Nanobody design against a bacterial GDSL-like lipase/acylhydrolase

An aspartate in a surface loop, with an asparagine and several aromatic side chains nearby, marks the site studied here on a bacterial GDSL-like lipase/acylhydrolase. The binder is a nanobody, and each candidate is made from the best design so far and compared with it. All structures and effects on binding come from computer predictions, and none is measured.

Target sequence: MLVREACVFGDSIARGVILDDQGSYKPLKDCFASLAAEELGVALINKARFGCTIAKGREIIERTLDRFLGKSKEPVFDYVFLEFGGNDCDFRWDEISVRPHAQHLPATPPELFVKHYSEVIEELRARGLKPILLTLPPLVAERYFAWFTRTGLDQEAILMWLGDVEFIYRWHESYSCLVWEIGEKYDAPVIDIRKSFLEQRNYQRFLCKDGIHPNVEGHSLIKAEIVAFARQHLVES

Starting nanobody: QVQLQESGGGLVQPGGSLRLSCAASGSISGFWTLGWYRQPPGKQREWVATILRAGVLRYADSVKGRFAISRDNAKNTVYLQMNDLKPEDTAVYYCNAADRFYASWGQGTQVTVSS

Here is the predicted structure of the unmutated complex.
């Protein structure tokens, strides 16, 4: 089966947002999704949004599907790439700074993340679309901690709540595990973009100063993994 | 991105008061922190006061009991009420608004405490 057109939903990573040398977030024209689409000869519709959680992404997906189904009988794309979890697993660090002894929940707790993601997959399949899930690029915990505390948050309070800074990394990794579990449950393909970074001895060099956004070279790693996956699994000869 | 503009600086005698204002070009209600910093002559910028989104106020020891930070979300403005001013409070005062991704700084306003 030849891939004609594809749509991507996700957050700032799929949108191609990078942190520049002046500390500003800017879209990268040659982000991984654009580069992969160009190399594969596929028309791309990119609906990713900076700061997007799975719940917000679900709203965007529903509006996008309503527009195409309400105005046209035929979908303009077959495959839908889903890139969520990075914002879902994150915490309200400003609240933790103030009340480090309290319980704090991530933006989307694991059970709700699985629920929303599962419902997105079901809705896409009910409309004849083929969801493909992406794992998360790994983060650099100390770099991200330094980044979000640069605002004047209480580092010692946050560390007390965390136990150690590497909890940020382990917690983030647990959401990649959830993506794998969801893919397995639904028999949906998963592209392991996390693995492309973890195979590098110094994967930290592929991330921006904030420790969470892939830089230009990081986008090249992701693109290579997507192209390899698509040629092995999505293209018929 | 939010732009910040400080005002209200000036020359004041020891023991006097000033109120600094920081006008924002957009909403300030969503930032993790709103704060004031100062740079004394020939010294590095130092923290003065912060208001966190949850409403918690924090102050540097050197200004506790004399300075009060506040905000007016409807006017997108942050204030610093400075009372019982001392010569060592002389500095350029900077407003700051920040969250996980963004940090904005004003241009600064000069406060001079002198006889």
């Amino acid at each position: 089966m030849l891939v004609r057109e594809a749509c991507v939903f996700g957050d700032s990573i799929a949108r191609g947002v990078i942190l520049d040398d002046q500390g500003s977030y800017k879209p990268l024209k040659d982000c991984f999704a654009s580069l992969a689409a160009e190399e594969l000869g596929v028309a791309l519709i990119n609906k990713a949004r900076f700061g997007c959680t799975i719940a917000k992404g679900r709203e965007i997906i529903e509006r996008t599907l309503d527009r195409f189904l309400g105005k046209s009988k035929e979908p303009v794309f077959d495959y839908v790439f889903l890139e969520f979890g990075g914002n879902d697993c994150d915490f309200r660090w400003d609240e933790i700074s103030v009340r480090p002894h309290a319980q704090h929940l991530p933006a989307t707790p694991p059970e709700l993340f699985v629920k929303h993601y599962s419902e997105v997959i079901e809705e896409l399949r009910a409309r004849g679309l083929k969801p493909i899930l992406l794992t998360l690029p790994p983060l650099v915990a100390e770099r991200y901690f330094a980044w979000f505390t640069r605002t004047g948050l209480d580092q010692e309070a946050i560390l007390m709540w965390l136990g150690d800074v590497e909890f940020i990394y382990r917690w983030h990794e647990s959401y990649s595990c959830l993506v794998w579990e969801i893919g397995e449950k639904y028999d949906a393909p998963v592209i392991d973009i996390r693995k492309s970074f973890l195979e590098q001895r110094n994967y930290q060099r592929f991330l921006c100063k904030d420790g969470i956004h892939p830089n230009v070279e990081g986008h090249s790693l992701i693109k290579a993994e997507i192209v390899a996956f698509a040629r092995q699994h999505l293209v018929e000869s | 991105q939010v732009q910040l503009q400080e005002s209200g600086g000036g020359l004041v005698q020891p023991g006097g008061s000033l109120r600094l204002s920081c006008a924002a070009s957009g909403s300030i209600s969503g930032f993790w922190t709103l704060g004031w910093y100062r740079q004394p002559p020939g010294k590095q910028r130092e923290w003065v006061a912060t208001i966190l989104r949850a409403g918690v106020l924090r102050y540097a020891d050197s200004v506790k009991g004399r300075f009060a930070i506040s905000r007016d979300n409807a006017k997108n403005t942050v204030y610093l009420q400075m009372n019982d001013l001392k010569p060592e409070d002389t500095a350029v005062y900077y407003c700051n608004a920040a969250d996980r991704f963004y940090a904005s700084w004003g241009q600064g306003t000069q406060v001079t405490v002198s006889s």

Numbering runs sequentially along each chain and follows no antibody scheme. The aspartate is target Asp90, which faces the nanobody's CDR3 in the starting model. CDR1 and CDR2 lie against the target stretches around Asp94 and Thr151.

The first candidate pairs p.Arg58Lys in CDR2 with p.Arg100Lys in CDR3, and it underperforms in silico. Binder Arg58 originally donates a hydrogen bond to the backbone of target Gly152. Binder Arg100 forms a salt bridge with target Asp90, hydrogen bonds to Asn87 and Tyr144, and backbone hydrogen bonds to Trp147 and Arg150. With the lysines, the nanobody cannot be placed reliably. Lysine keeps the charge but lacks arginine's flat, branched hydrogen-bonding group, which may matter at either position.

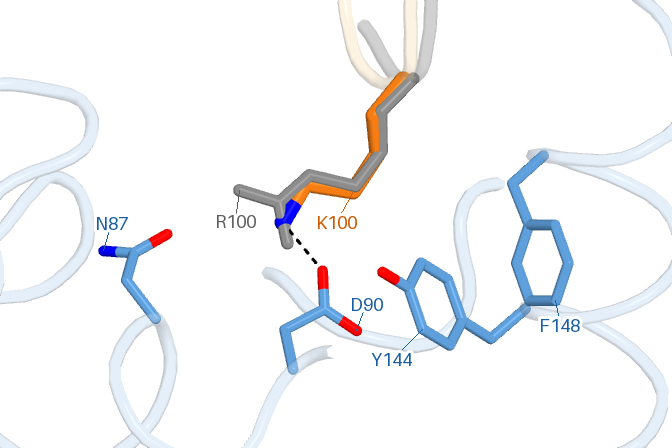
Close-up of p.Arg100Lys near target Asn87, Asp90, Tyr144 and Phe148, with the old side chain in gray, the new one in orange and target residues in blue. In every panel, a dashed line is a polar contact in that particular model; the discussion ignores those that don't recur across predictions.

With p.Asp99Asn in CDR3, computed binding goes down sharply. Binder Asp99 only grazes target Arg150 and Thr151, yet the asparagine variant has no dependable bound structure. Such light contacts do not explain the loss, although the negative charge might help shape the loop or complement Arg150.

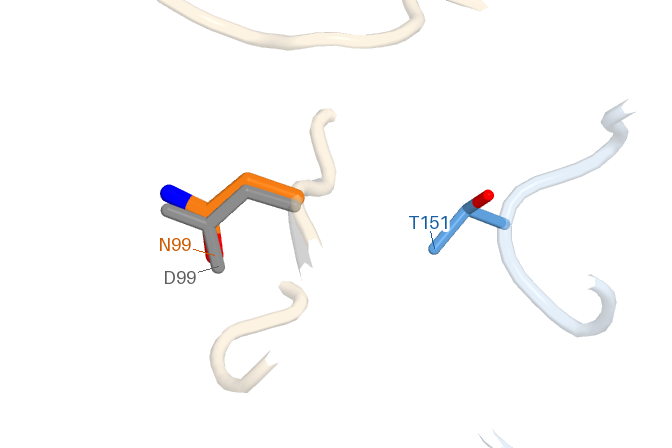
Close-up of p.Asp99Asn beside target Thr151.

The CDR3 mutation p.Phe101Thr is predicted to destabilize the complex greatly. Binder Phe101 rests among target Tyr25, Phe50, Ile212 and His213, and its backbone hydrogen bonds to Arg150. The prediction settles on no clear arrangement with threonine, which is probably too small and polar to fill this largely aromatic pocket.

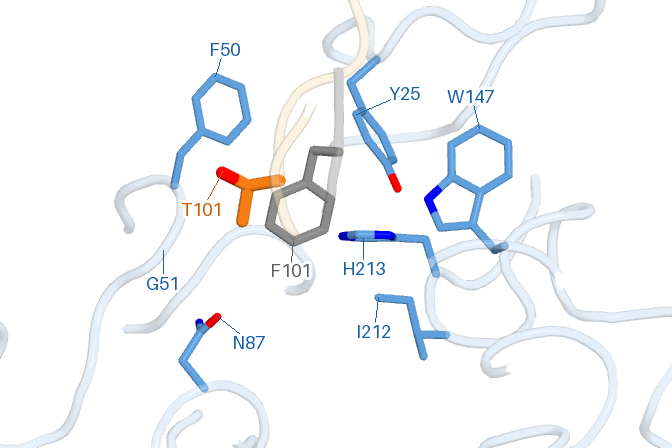
Close-up of p.Phe101Thr among target residues including Tyr25, Phe50, Ile212 and His213.

A candidate combining p.Arg100Ser and p.Tyr102Met, both in CDR3, underperforms badly in silico. It gives up arginine's polar network around target Asp90 along with the tyrosine ring that lies against target Phe50, and its binding mode is uncertain. Serine is uncharged and likely too short to reach Asp90, but the two mutations' effects cannot be separated.

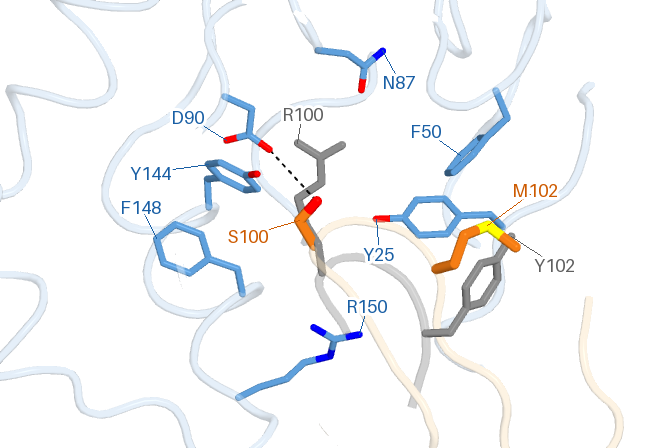
Close-up of p.Arg100Ser and p.Tyr102Met near target Tyr25, Phe50, Asn87, Asp90 and Tyr144.

Computed binding falls steeply with p.Arg100Tyr alone, and no trustworthy complex emerges. Tyrosine is large and can hydrogen bond, but it cannot replace the salt bridge to target Asp90. Bulk and polarity therefore seem insufficient here.

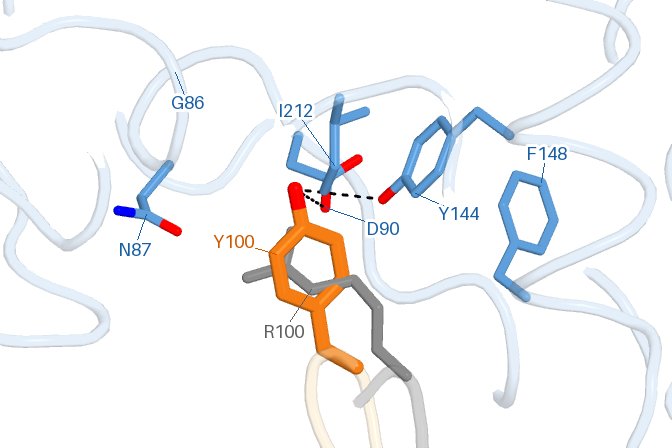
Close-up of p.Arg100Tyr near target Asn87, Asp90, Tyr144 and Phe148.

Together, p.Thr50His in CDR2 and p.Ala98Gly in CDR3 are predicted to stabilize the complex. Binder Thr50 has no consistent contact with the target, whereas the longer histidine reaches target Gly152. Binder Ala98 sits against target Thr151, which glycine only brushes, and binder Phe101 loses its contact with target Ile212. The histidine may fill a gap, or the glycine may let CDR3 settle differently, so the credit belongs to the pair. Both are carried forward in the best design so far.

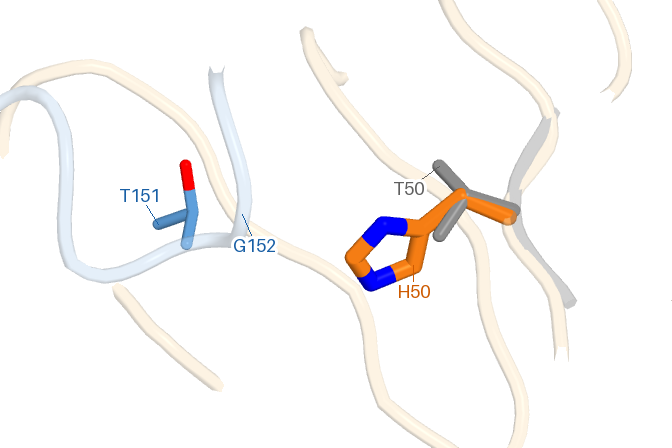
Close-up of p.Thr50His beside target Thr151 and Gly152.

With p.Arg53Tyr in CDR2, computed binding goes up substantially. Binder Arg53 forms a salt bridge with target Asp94 but also lies close to the like charge of target Arg92. Tyrosine instead lies along target Asp94, Glu95, Val98 and Arg99, while binder Trp32 loses a contact with target Phe148. A neutral ring plausibly suits this patch of mixed charges, covering more of it without the repulsion. Tyr53 joins His50 and Gly98 in the best design so far.

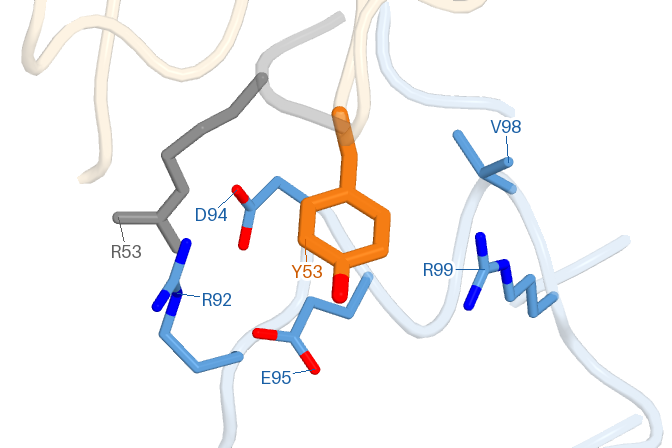
Close-up of p.Arg53Tyr with target Arg92, Asp94, Glu95, Val98 and Arg99.

The candidate carrying p.Tyr53Arg and, in CDR3, p.Ala103Trp underperforms in silico. Arginine regains the salt bridge to target Asp94 but gives up the ring's broad contact. Tryptophan presses on target Arg150 and Thr151, which alanine hardly reaches. Elsewhere, binder Trp32 and Ala54 pick up target Phe148 and Val98, respectively, and binder Tyr102 leaves target Tyr25. Given the preceding result, losing Tyr53 is the likely cost, and the added contacts do not make up for it.

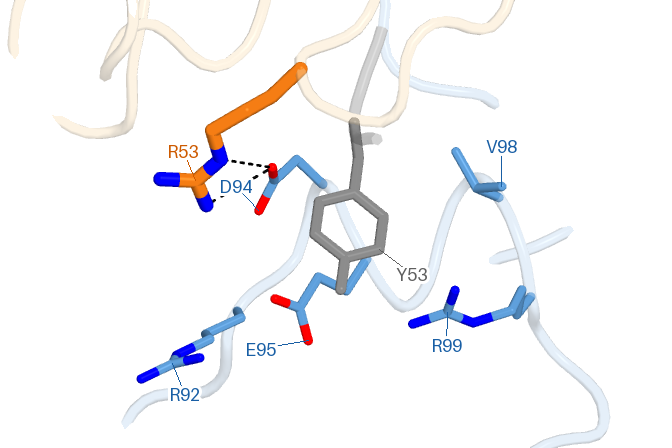
Close-up of p.Tyr53Arg with target Arg92, Asp94, Glu95, Val98 and Arg99.

The mutation p.Arg100His is predicted to destabilize the complex severely, leaving its geometry unresolved. In the best design so far, binder Arg100 still pairs with target Asp90 and hydrogen bonds to Asn87, Tyr144 and Trp147. Histidine is shorter and mostly uncharged at neutral pH. Taken with the lysine, serine and tyrosine candidates, this suggests that the site needs arginine's reach, charge and hydrogen bonding together.

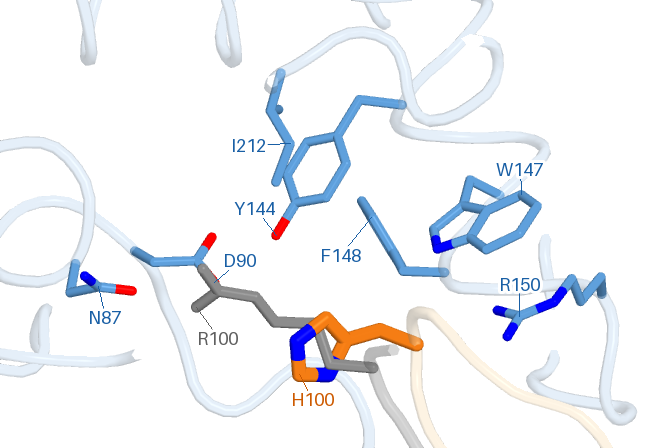
Close-up of p.Arg100His, laid onto the earlier design's pose, near target Asn87, Asp90, Tyr144 and Trp147.

Computed binding goes down with p.His50Thr and p.Gly98Ala, which restore the starting residues. With Tyr53 present, binder His50 hydrogen bonds to the backbone of target Thr151 as well as touching Gly152, and threonine keeps neither contact. Alanine regains its fit against Thr151, and binder Trp32 again meets target Phe148. The His50 and Gly98 pair thus appears useful alongside Tyr53 too, though their separate shares remain unknown.

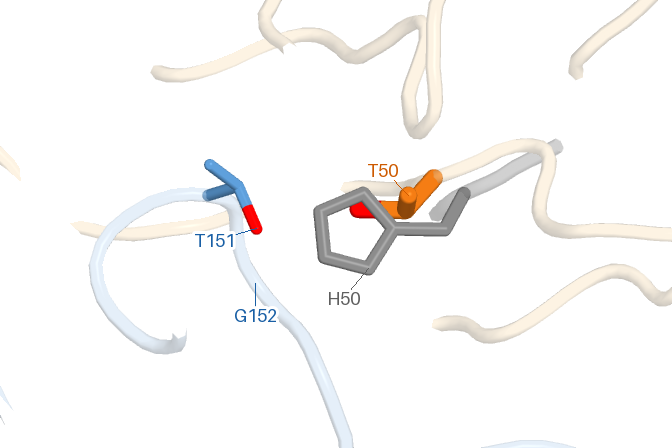
Close-up of p.His50Thr beside target Thr151 and Gly152.

In CDR2, p.Leu52Tyr is predicted to destabilize the complex. Tyrosine keeps leucine's contact with target Val98 and adds a hydrogen bond to the backbone of Gly152. However, binder Tyr53 comes away from target Asp94 and Glu95, and binder Thr33 no longer nestles against target Thr151. The larger ring seems to displace its neighbours, costing more than the new bond provides.

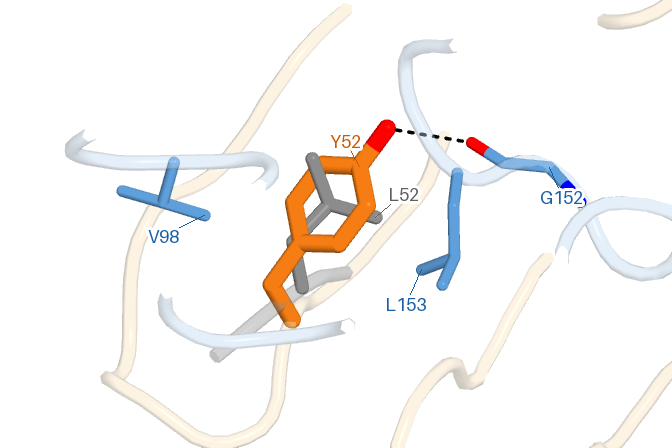
Close-up of p.Leu52Tyr with target Val98, Gly152 and Leu153.

Combining p.Tyr53Phe and p.Val56Ala in CDR2 sends computed binding far down. Both original residues touch target Val98, and the variant has no reliable placement. Phenylalanine removes a hydroxyl from a charged neighbourhood, while alanine reduces the nonpolar cover over Val98. Either change, or both, could be responsible.

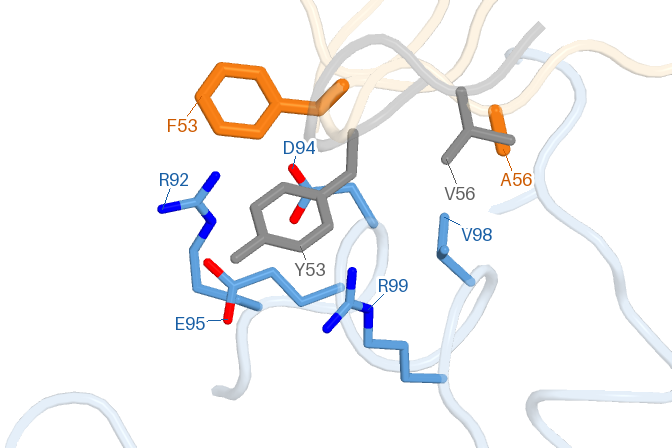
Close-up of p.Tyr53Phe and p.Val56Ala near target Arg92, Asp94, Glu95, Val98 and Arg99.

The p.Tyr53Pro candidate underperforms by a wide margin in silico, and how it would dock is unclear. Proline offers little to replace tyrosine's contact with target Asp94, Glu95, Val98 and Arg99, and its constrained backbone may also distort CDR2.

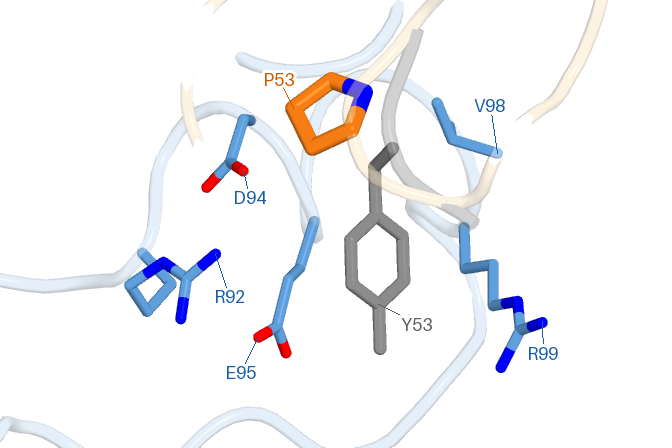
Close-up of p.Tyr53Pro, laid onto the earlier design's pose, near target Arg92, Asp94, Glu95, Val98 and Arg99.

In CDR1, p.Trp32His is predicted to destabilize the complex strongly. Binder Trp32 lies against target Trp93, Asp94 and Leu153. Histidine keeps Asp94 and meets Arg92 but loses both hydrophobic partners. Binder Thr33 also loses its hydrogen bond to the backbone of target Thr151, although binder Arg100 gains contact with target Tyr144. The smaller, more polar ring apparently cannot span the surface between Trp93 and Leu153.

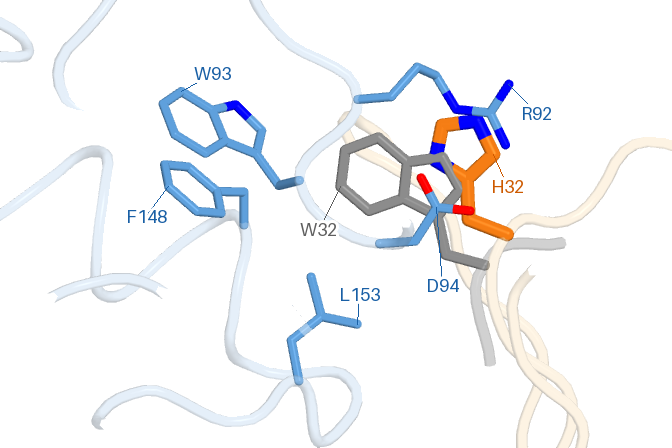
Close-up of p.Trp32His with target Arg92, Trp93, Asp94, Phe148 and Leu153.

The best design overall carries p.Thr50His, p.Arg53Tyr and p.Ala98Gly. It far outperforms the starting nanobody in silico, and its interface is predicted with moderate confidence.

Final nanobody: QVQLQESGGGLVQPGGSLRLSCAASGSISGFWTLGWYRQPPGKQREWVAHILYAGVLRYADSVKGRFAISRDNAKNTVYLQMNDLKPEDTAVYYCNAGDRFYASWGQGTQVTVSS

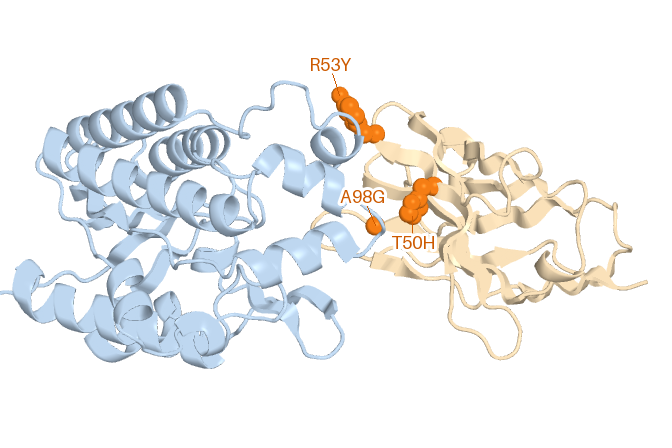
The whole final complex, with the target in pale blue, the binder in pale orange and the side chains that differ from the start as orange spheres.

The predictions favor a binder that offers Arg100 to target Asp90, Asn87 and Tyr144, with Asp99 retained beside it. They favor large aromatic side chains on the hydrophobic patches: Phe101 against target Tyr25, Phe50 and His213, and Trp32 against target Trp93 and Leu153. The mixed charges around target Asp94 and Arg99 are best met by a neutral Tyr53, with compact nonpolar Leu52 and Val56 over target Val98. Along target Thr151 and Gly152, the preferred design has Thr33 and His50 bonding to the backbone, together with Gly98. On these predictions, the changes to avoid are replacing Arg100, neutralizing Asp99, shrinking the rings at 32 or 101, placing arginine or proline at 53, and crowding position 52 with tyrosine.